The target, a fetuin-A-type cystatin domain of antihemorrhagic factor HSF from Protobothrops flavoviridis: RNCSKCPILLPPNNPHVVDSVEYVLNKHNEKLSGHIYEVLEISRGQHKYEPEAYYLEFVIVEINCTAQEAHDDHHQCHPYTAGEDHIAFCRSTVFRSHASLEKPKDEKFESNCV

The starting design, a 70-residue minibinder: GSVQTLRVHLLKPDGKKSYIEVEIRDPELVAKARRERRYFFDDLPEDVKRKVDEYRRIGYKLLAVLPLQN

The site lay across the target's strands and an adjoining loop. On the strands, acidic target E38 and E41 sat beside nonpolar L40, V59, I87 and F89, while the loop ran from target Q76 to E84. All structures and binding outcomes here came from prediction, and none was measured. Each mutant was made from, and compared with, the best design so far, called the reference. Residues belong to the binder unless marked as the target's.

G15→Y replaced a second-strand glycine that grazed target H78. With it, the modelled binder held the target less firmly. The binder sat differently, with Y15 just reaching target R91 and V114, perhaps because the original arrangement had little room for a ring.

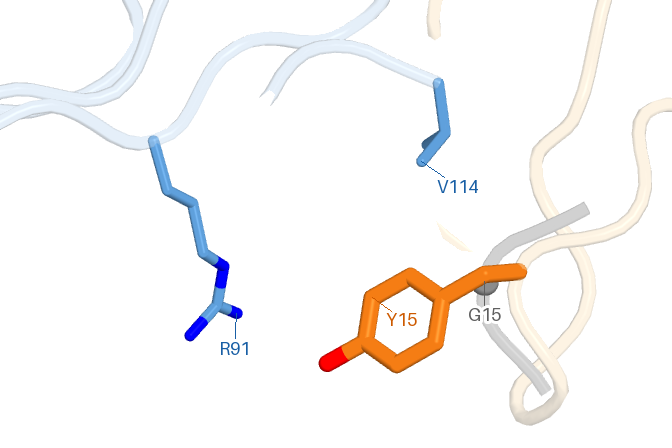
G15→Y with the old binder overlaid on the new pose, showing the old residue in gray, the new in orange, and target R91 and V114 in blue. In every panel, a dashed line is a polar contact in that particular model; the text goes by what most predictions agree on, which may be fewer bonds.

In H9→L/R38→W/Q69→T, first-strand H9 had lain against target L40 and hydrogen-bonded to target E41. In the loops, R38 had skimmed target E84 and I87, and Q69 had rested on target S43. What these replacements produced was far weaker predicted binding. No reliable placement emerged. Leucine cannot make histidine's side-chain hydrogen bond, but any of the three could have contributed.

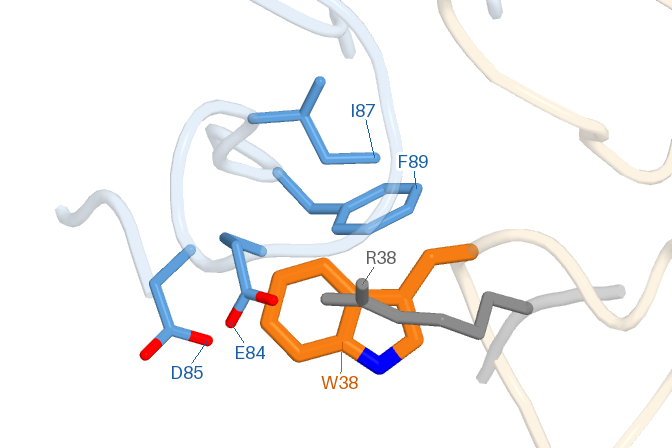
R38→W overlaid on the reference pose, with target E84, D85, I87 and F89.

A64→P altered a third-strand alanine that rested on target I87. This mutant was predicted to bind far less strongly than the reference, and its position was uncertain. Proline lacks an amide hydrogen and restricts the backbone, so it probably distorted the strand.

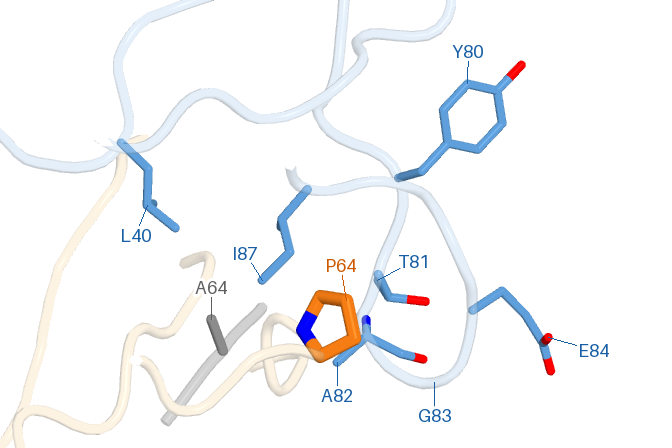
A64→P overlaid on the reference pose, near target L40, A82 and I87.

In L11→Y/K17→R/R38→K, first-strand L11 had touched target P79, and second-strand K17 had formed a salt bridge with target E38 while lying along target L40 and P79. R38 had made only glancing contact. In silico, the combination lowered affinity. Y11 hydrogen-bonded to target H78, as did the backbone of P13, and K38 met target F89. R17 kept the salt bridge but lost lysine's packing, a loss that may have outweighed the gains.

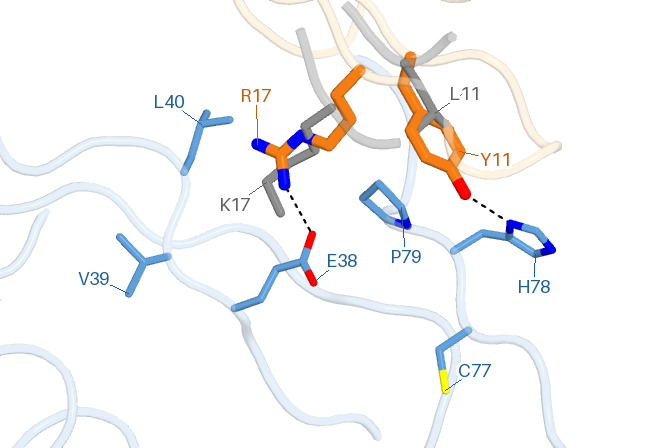
K17→R and L11→Y, with target E38, L40, H78 and P79.

L66→R put a charge on the third strand where leucine had covered target E41, V59 and F89. Affinity was expected to stay about level, and the reference was kept. The binder shifted, with R66 against target L40 and hydrogen-bonded to the backbone of target Y80. A similar outcome can thus conceal a different interface.

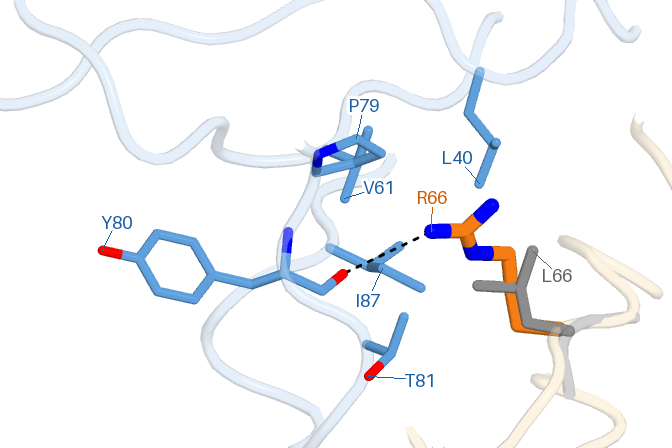
L66→R with the old binder overlaid on the new pose, near target L40 and Y80.

H9→L/L63→R/Q69→S changed the histidine bonded to target E41, the glutamine on target S43, and a third-strand leucine loosely facing target L40, I87 and P79 to A82. With these, the modelled binder held the target far less firmly, finding no dependable position. A lost hydrogen bond and a charge in largely nonpolar surroundings were both plausible causes.

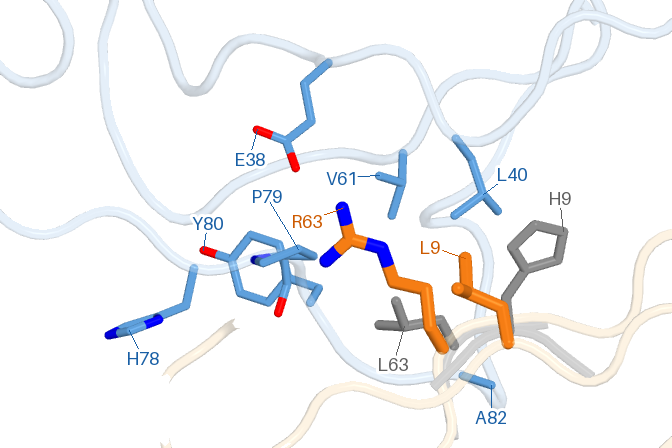
L63→R and H9→L overlaid on the reference pose, near target L40, V61 and P79.

R7→Y replaced the first-strand arginine that formed a salt bridge with target E41. The result was weaker predicted binding. Y7 lay on target A82 in a different arrangement, suggesting that the charge pair had helped orient the binder.

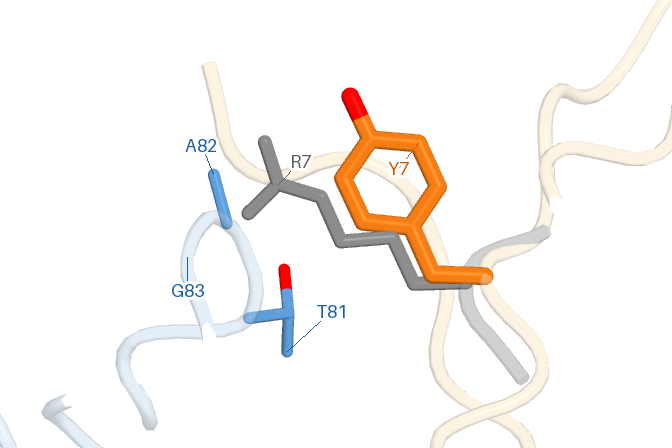
R7→Y with the old binder overlaid on the new pose, beside target T81, A82 and G83.

Q69→L changed the loop residue resting on target S43. The mutant was predicted to bind about as strongly as the reference and was not kept. Leucine made the same contact, so the amide seemed dispensable. Elsewhere, L11 and L63 reached target T81, while L62 lost its packing against target A82.

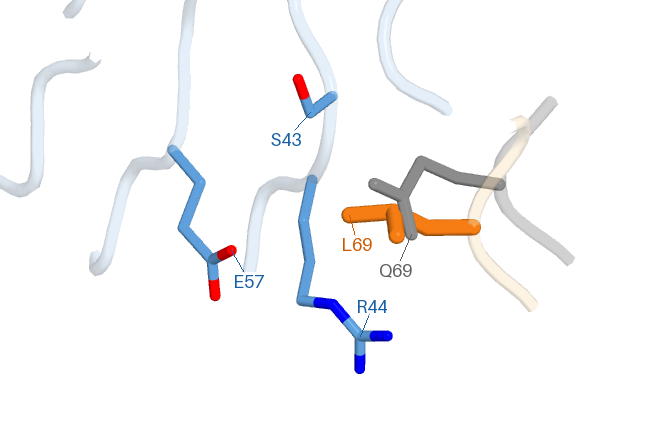
Q69→L, with target S43, R44 and E57.

R38→H replaced the loop arginine that skimmed target E84 and I87. Affinity was expected to stay roughly put, so the reference stood. H38 met target F89 and L63 met target T81, but L62 lost its backbone hydrogen bond and packing with target A82. These changes may have cancelled out.

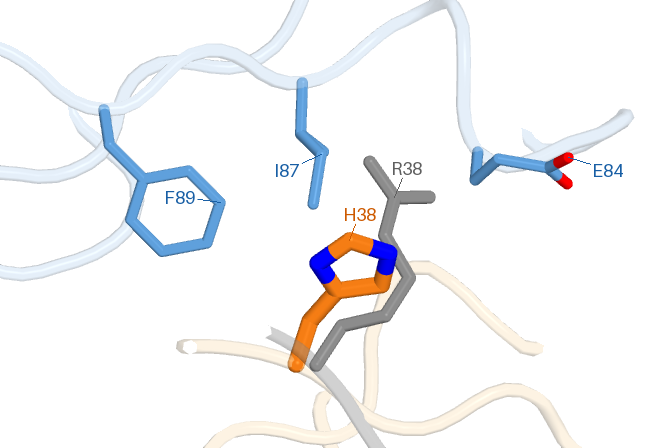
R38→H, with target E84, I87 and F89.

L11→E/L62→V/A64→L changed strand residues that touched target P79, A82 and I87, respectively. With this set, the modelled binder held the target far less firmly and could not be placed reliably. A carboxylate beside proline's nonpolar ring, or crowding at position 64, might have been responsible.

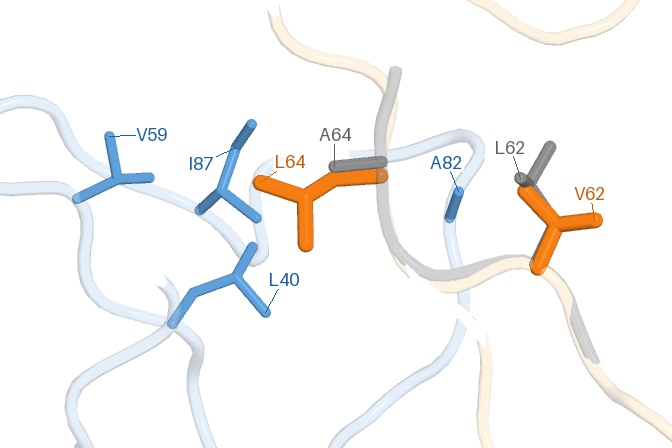
A64→L and L62→V overlaid on the reference pose, with target L40, V59, A82 and I87.

F41→Y/I58→R/N70→Q changed two loop residues and I58 in the second helix, none in steady contact with the target. Together they produced tighter predicted binding, and the mutant became the reference. Y41 only brushed target E84, R58 and Q70 made no lasting contact, and L62 let go of target A82. The contacts did not explain the gain.

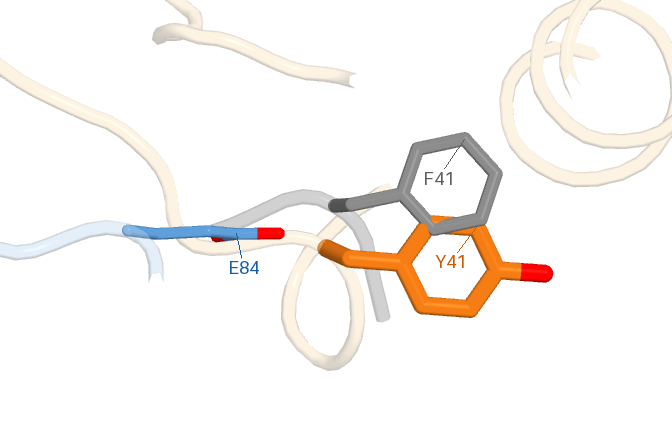
F41→Y, with target E84.

H9→N shortened the residue that lay on target L40 and hydrogen-bonded to target E41. This mutant was predicted to bind less strongly than the new reference. The binder moved, bringing N9 against target I87. Polarity alone apparently could not substitute for the reach and flat surface of histidine's ring.

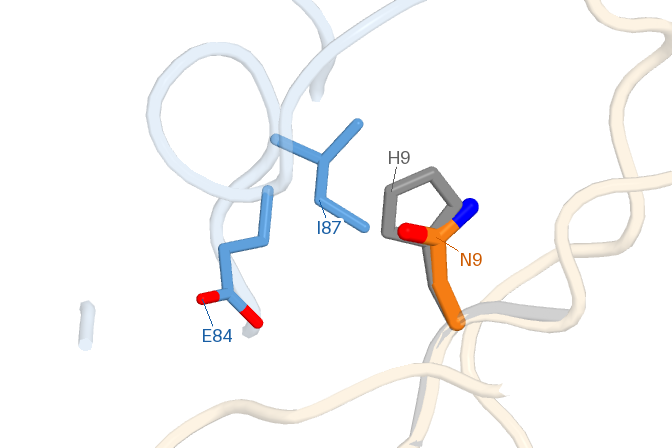
H9→N with the old binder overlaid on the new pose, beside target E84 and I87.

R7→Y was also made in this reference, where R7 still paired with target E41. In silico, it lowered affinity. The binder was again displaced, with Y7 on target T81 and A82, which strengthened the case that the salt bridge set its orientation.

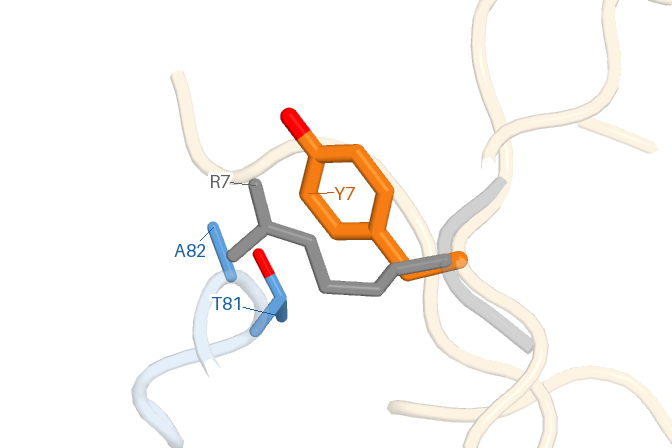
R7→Y with the old binder overlaid on the new pose, beside target T81 and A82.

In H9→K/R37→L/L63→V, H9 had engaged target L40 and E41, loop residue R37 had leaned on target F89, and L63 had touched target P79. Affinity was expected to fall sharply, and no trustworthy complex emerged. Lysine could in principle pair with glutamate, but the combined changes may have removed too much packing.

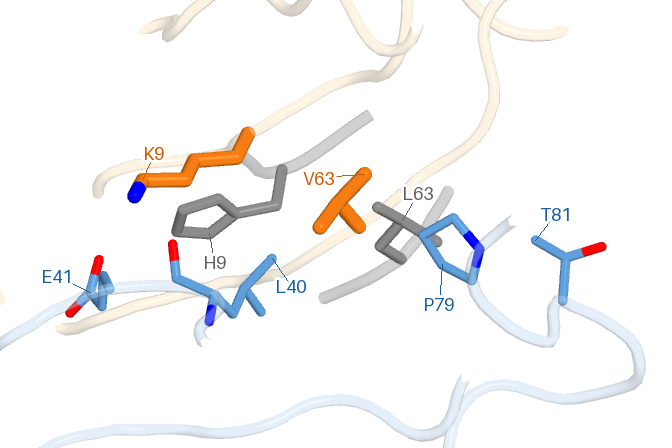
L63→V and H9→K overlaid on the reference pose, with target L40, E41, P79 and T81.

L63→I swapped the leucine on target P79 for its isomer. With it, the modelled binder held the target more firmly, and the replacement was carried forward. I63 touched both target P79 and L40. Branching next to the backbone suits a strand, and here it probably also fitted the nonpolar patch better.

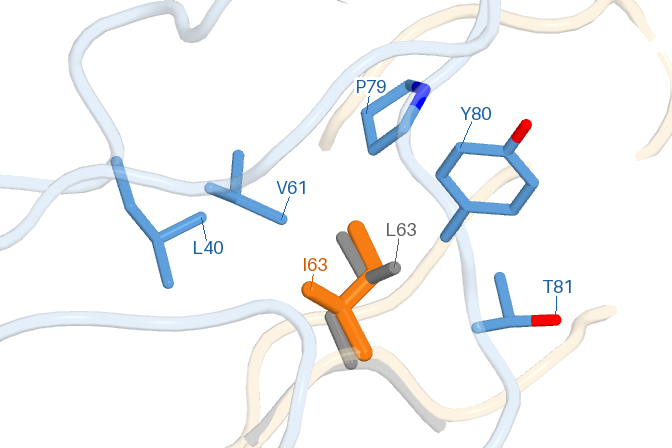
L63→I, with target L40, V61 and P79.

In G15→Q/K17→Y/R38→Y, the backbone of G15 had by now bonded to target H78, and K17 still paired with target E38. R38 had hydrogen-bonded to the backbone of target E84 and lain over target I87 and F89. What followed was far weaker predicted binding, with no well-defined position. Tyrosine cannot form K17's salt bridge, and position 15 had already seemed to dislike bulk, but the causes could not be separated.

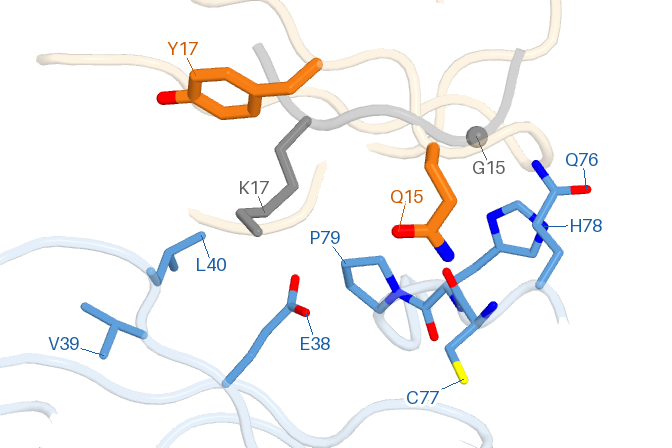
K17→Y and G15→Q overlaid on the reference pose, near target E38, L40, H78 and P79.

Y39→L changed a loop residue with no persistent target contact. The mutant was predicted to bind more strongly than the reference and took its place. L39 only grazed target E84, too little to explain the result, though an effect on the loop's shape was possible.

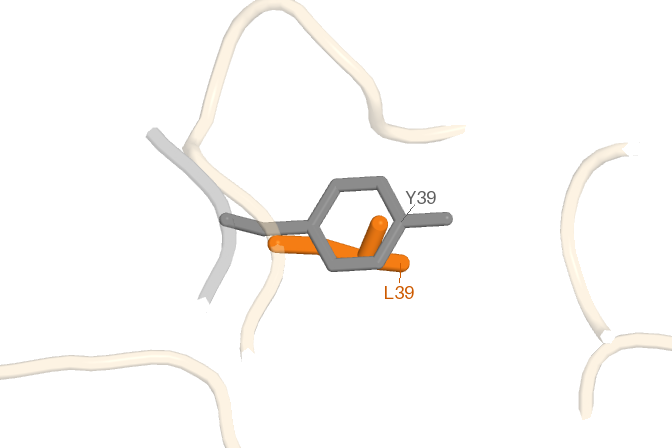
Y39→L, with no target residue near enough to be drawn.

In F40→E/K61→T/P67→L, loop residue F40 had rested on target E84. On the third strand, K61 had touched target T81, while P67 had no steady partner. In silico, affinity dropped steeply, and the binder's placement became unreliable. Repulsion between E40 and target E84 was one possible cause.

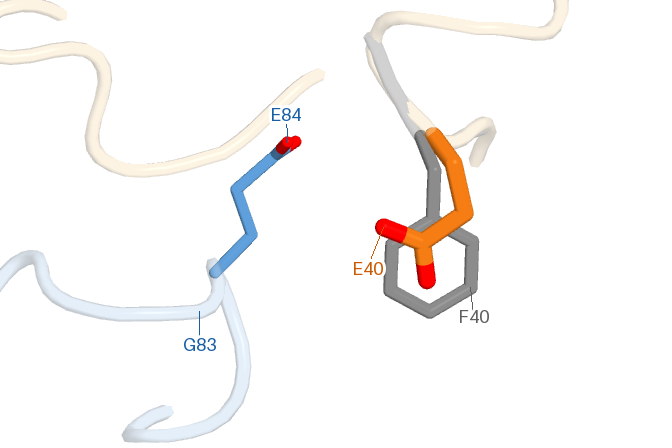
F40→E overlaid on the reference pose, with target G83 and E84.

I63→L restored leucine where isoleucine had spanned target L40 and P79. Affinity was expected to decrease, so isoleucine stayed. L63 kept only target P79, L11 lost target H78, and R37 no longer sat near the like charge of target R91. The reversal supported the inference that reaching target L40 mattered.

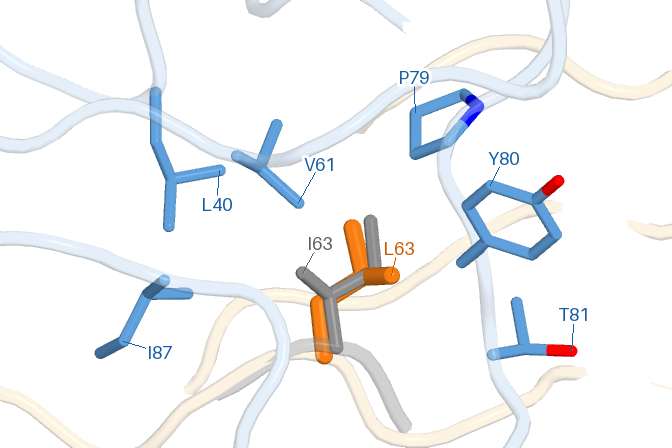
I63→L, with target L40, V61, P79 and I87.

The best design carried Y39→L/F41→Y/I58→R/L63→I/N70→Q. Its interface was modelled with confidence, and it was predicted to bind far more strongly than the start.

Its sequence: GSVQTLRVHLLKPDGKKSYIEVEIRDPELVAKARRERRLFYDDLPEDVKRKVDEYRRRGYKLIAVLPLQQ

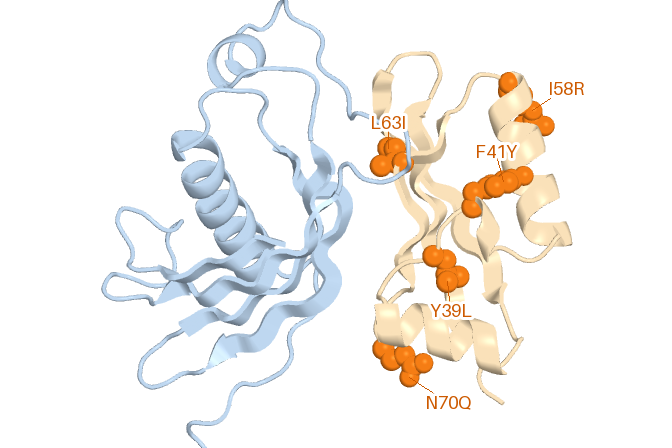
The whole final complex, with the target pale blue, the binder pale orange, and side chains that differ from the start as orange spheres.

Against this target, the predictions favored polar anchors around a nonpolar center. Position 7 called for a positive side chain and position 9 for histidine, both facing target E41. Lysine at 17 paired with target E38 while covering target L40 and P79. Isoleucine served that same patch better than leucine at 63, and L11 lay along target H78, P79 and T81. A small A64 sat on target I87, and L66 covered target V59 and F89. The loop from 37 to 41 met target E84 and F89, with leucine preferred to tyrosine at 39, while positions 38 and 69 each tolerated a single replacement.

The predictions disfavored giving up either partner of target E41, or placing tyrosine at 15 or proline at 64. They also argued against charge at 11 or 63, an acid at 40 and replacing K17, although that evidence came only from combined replacements.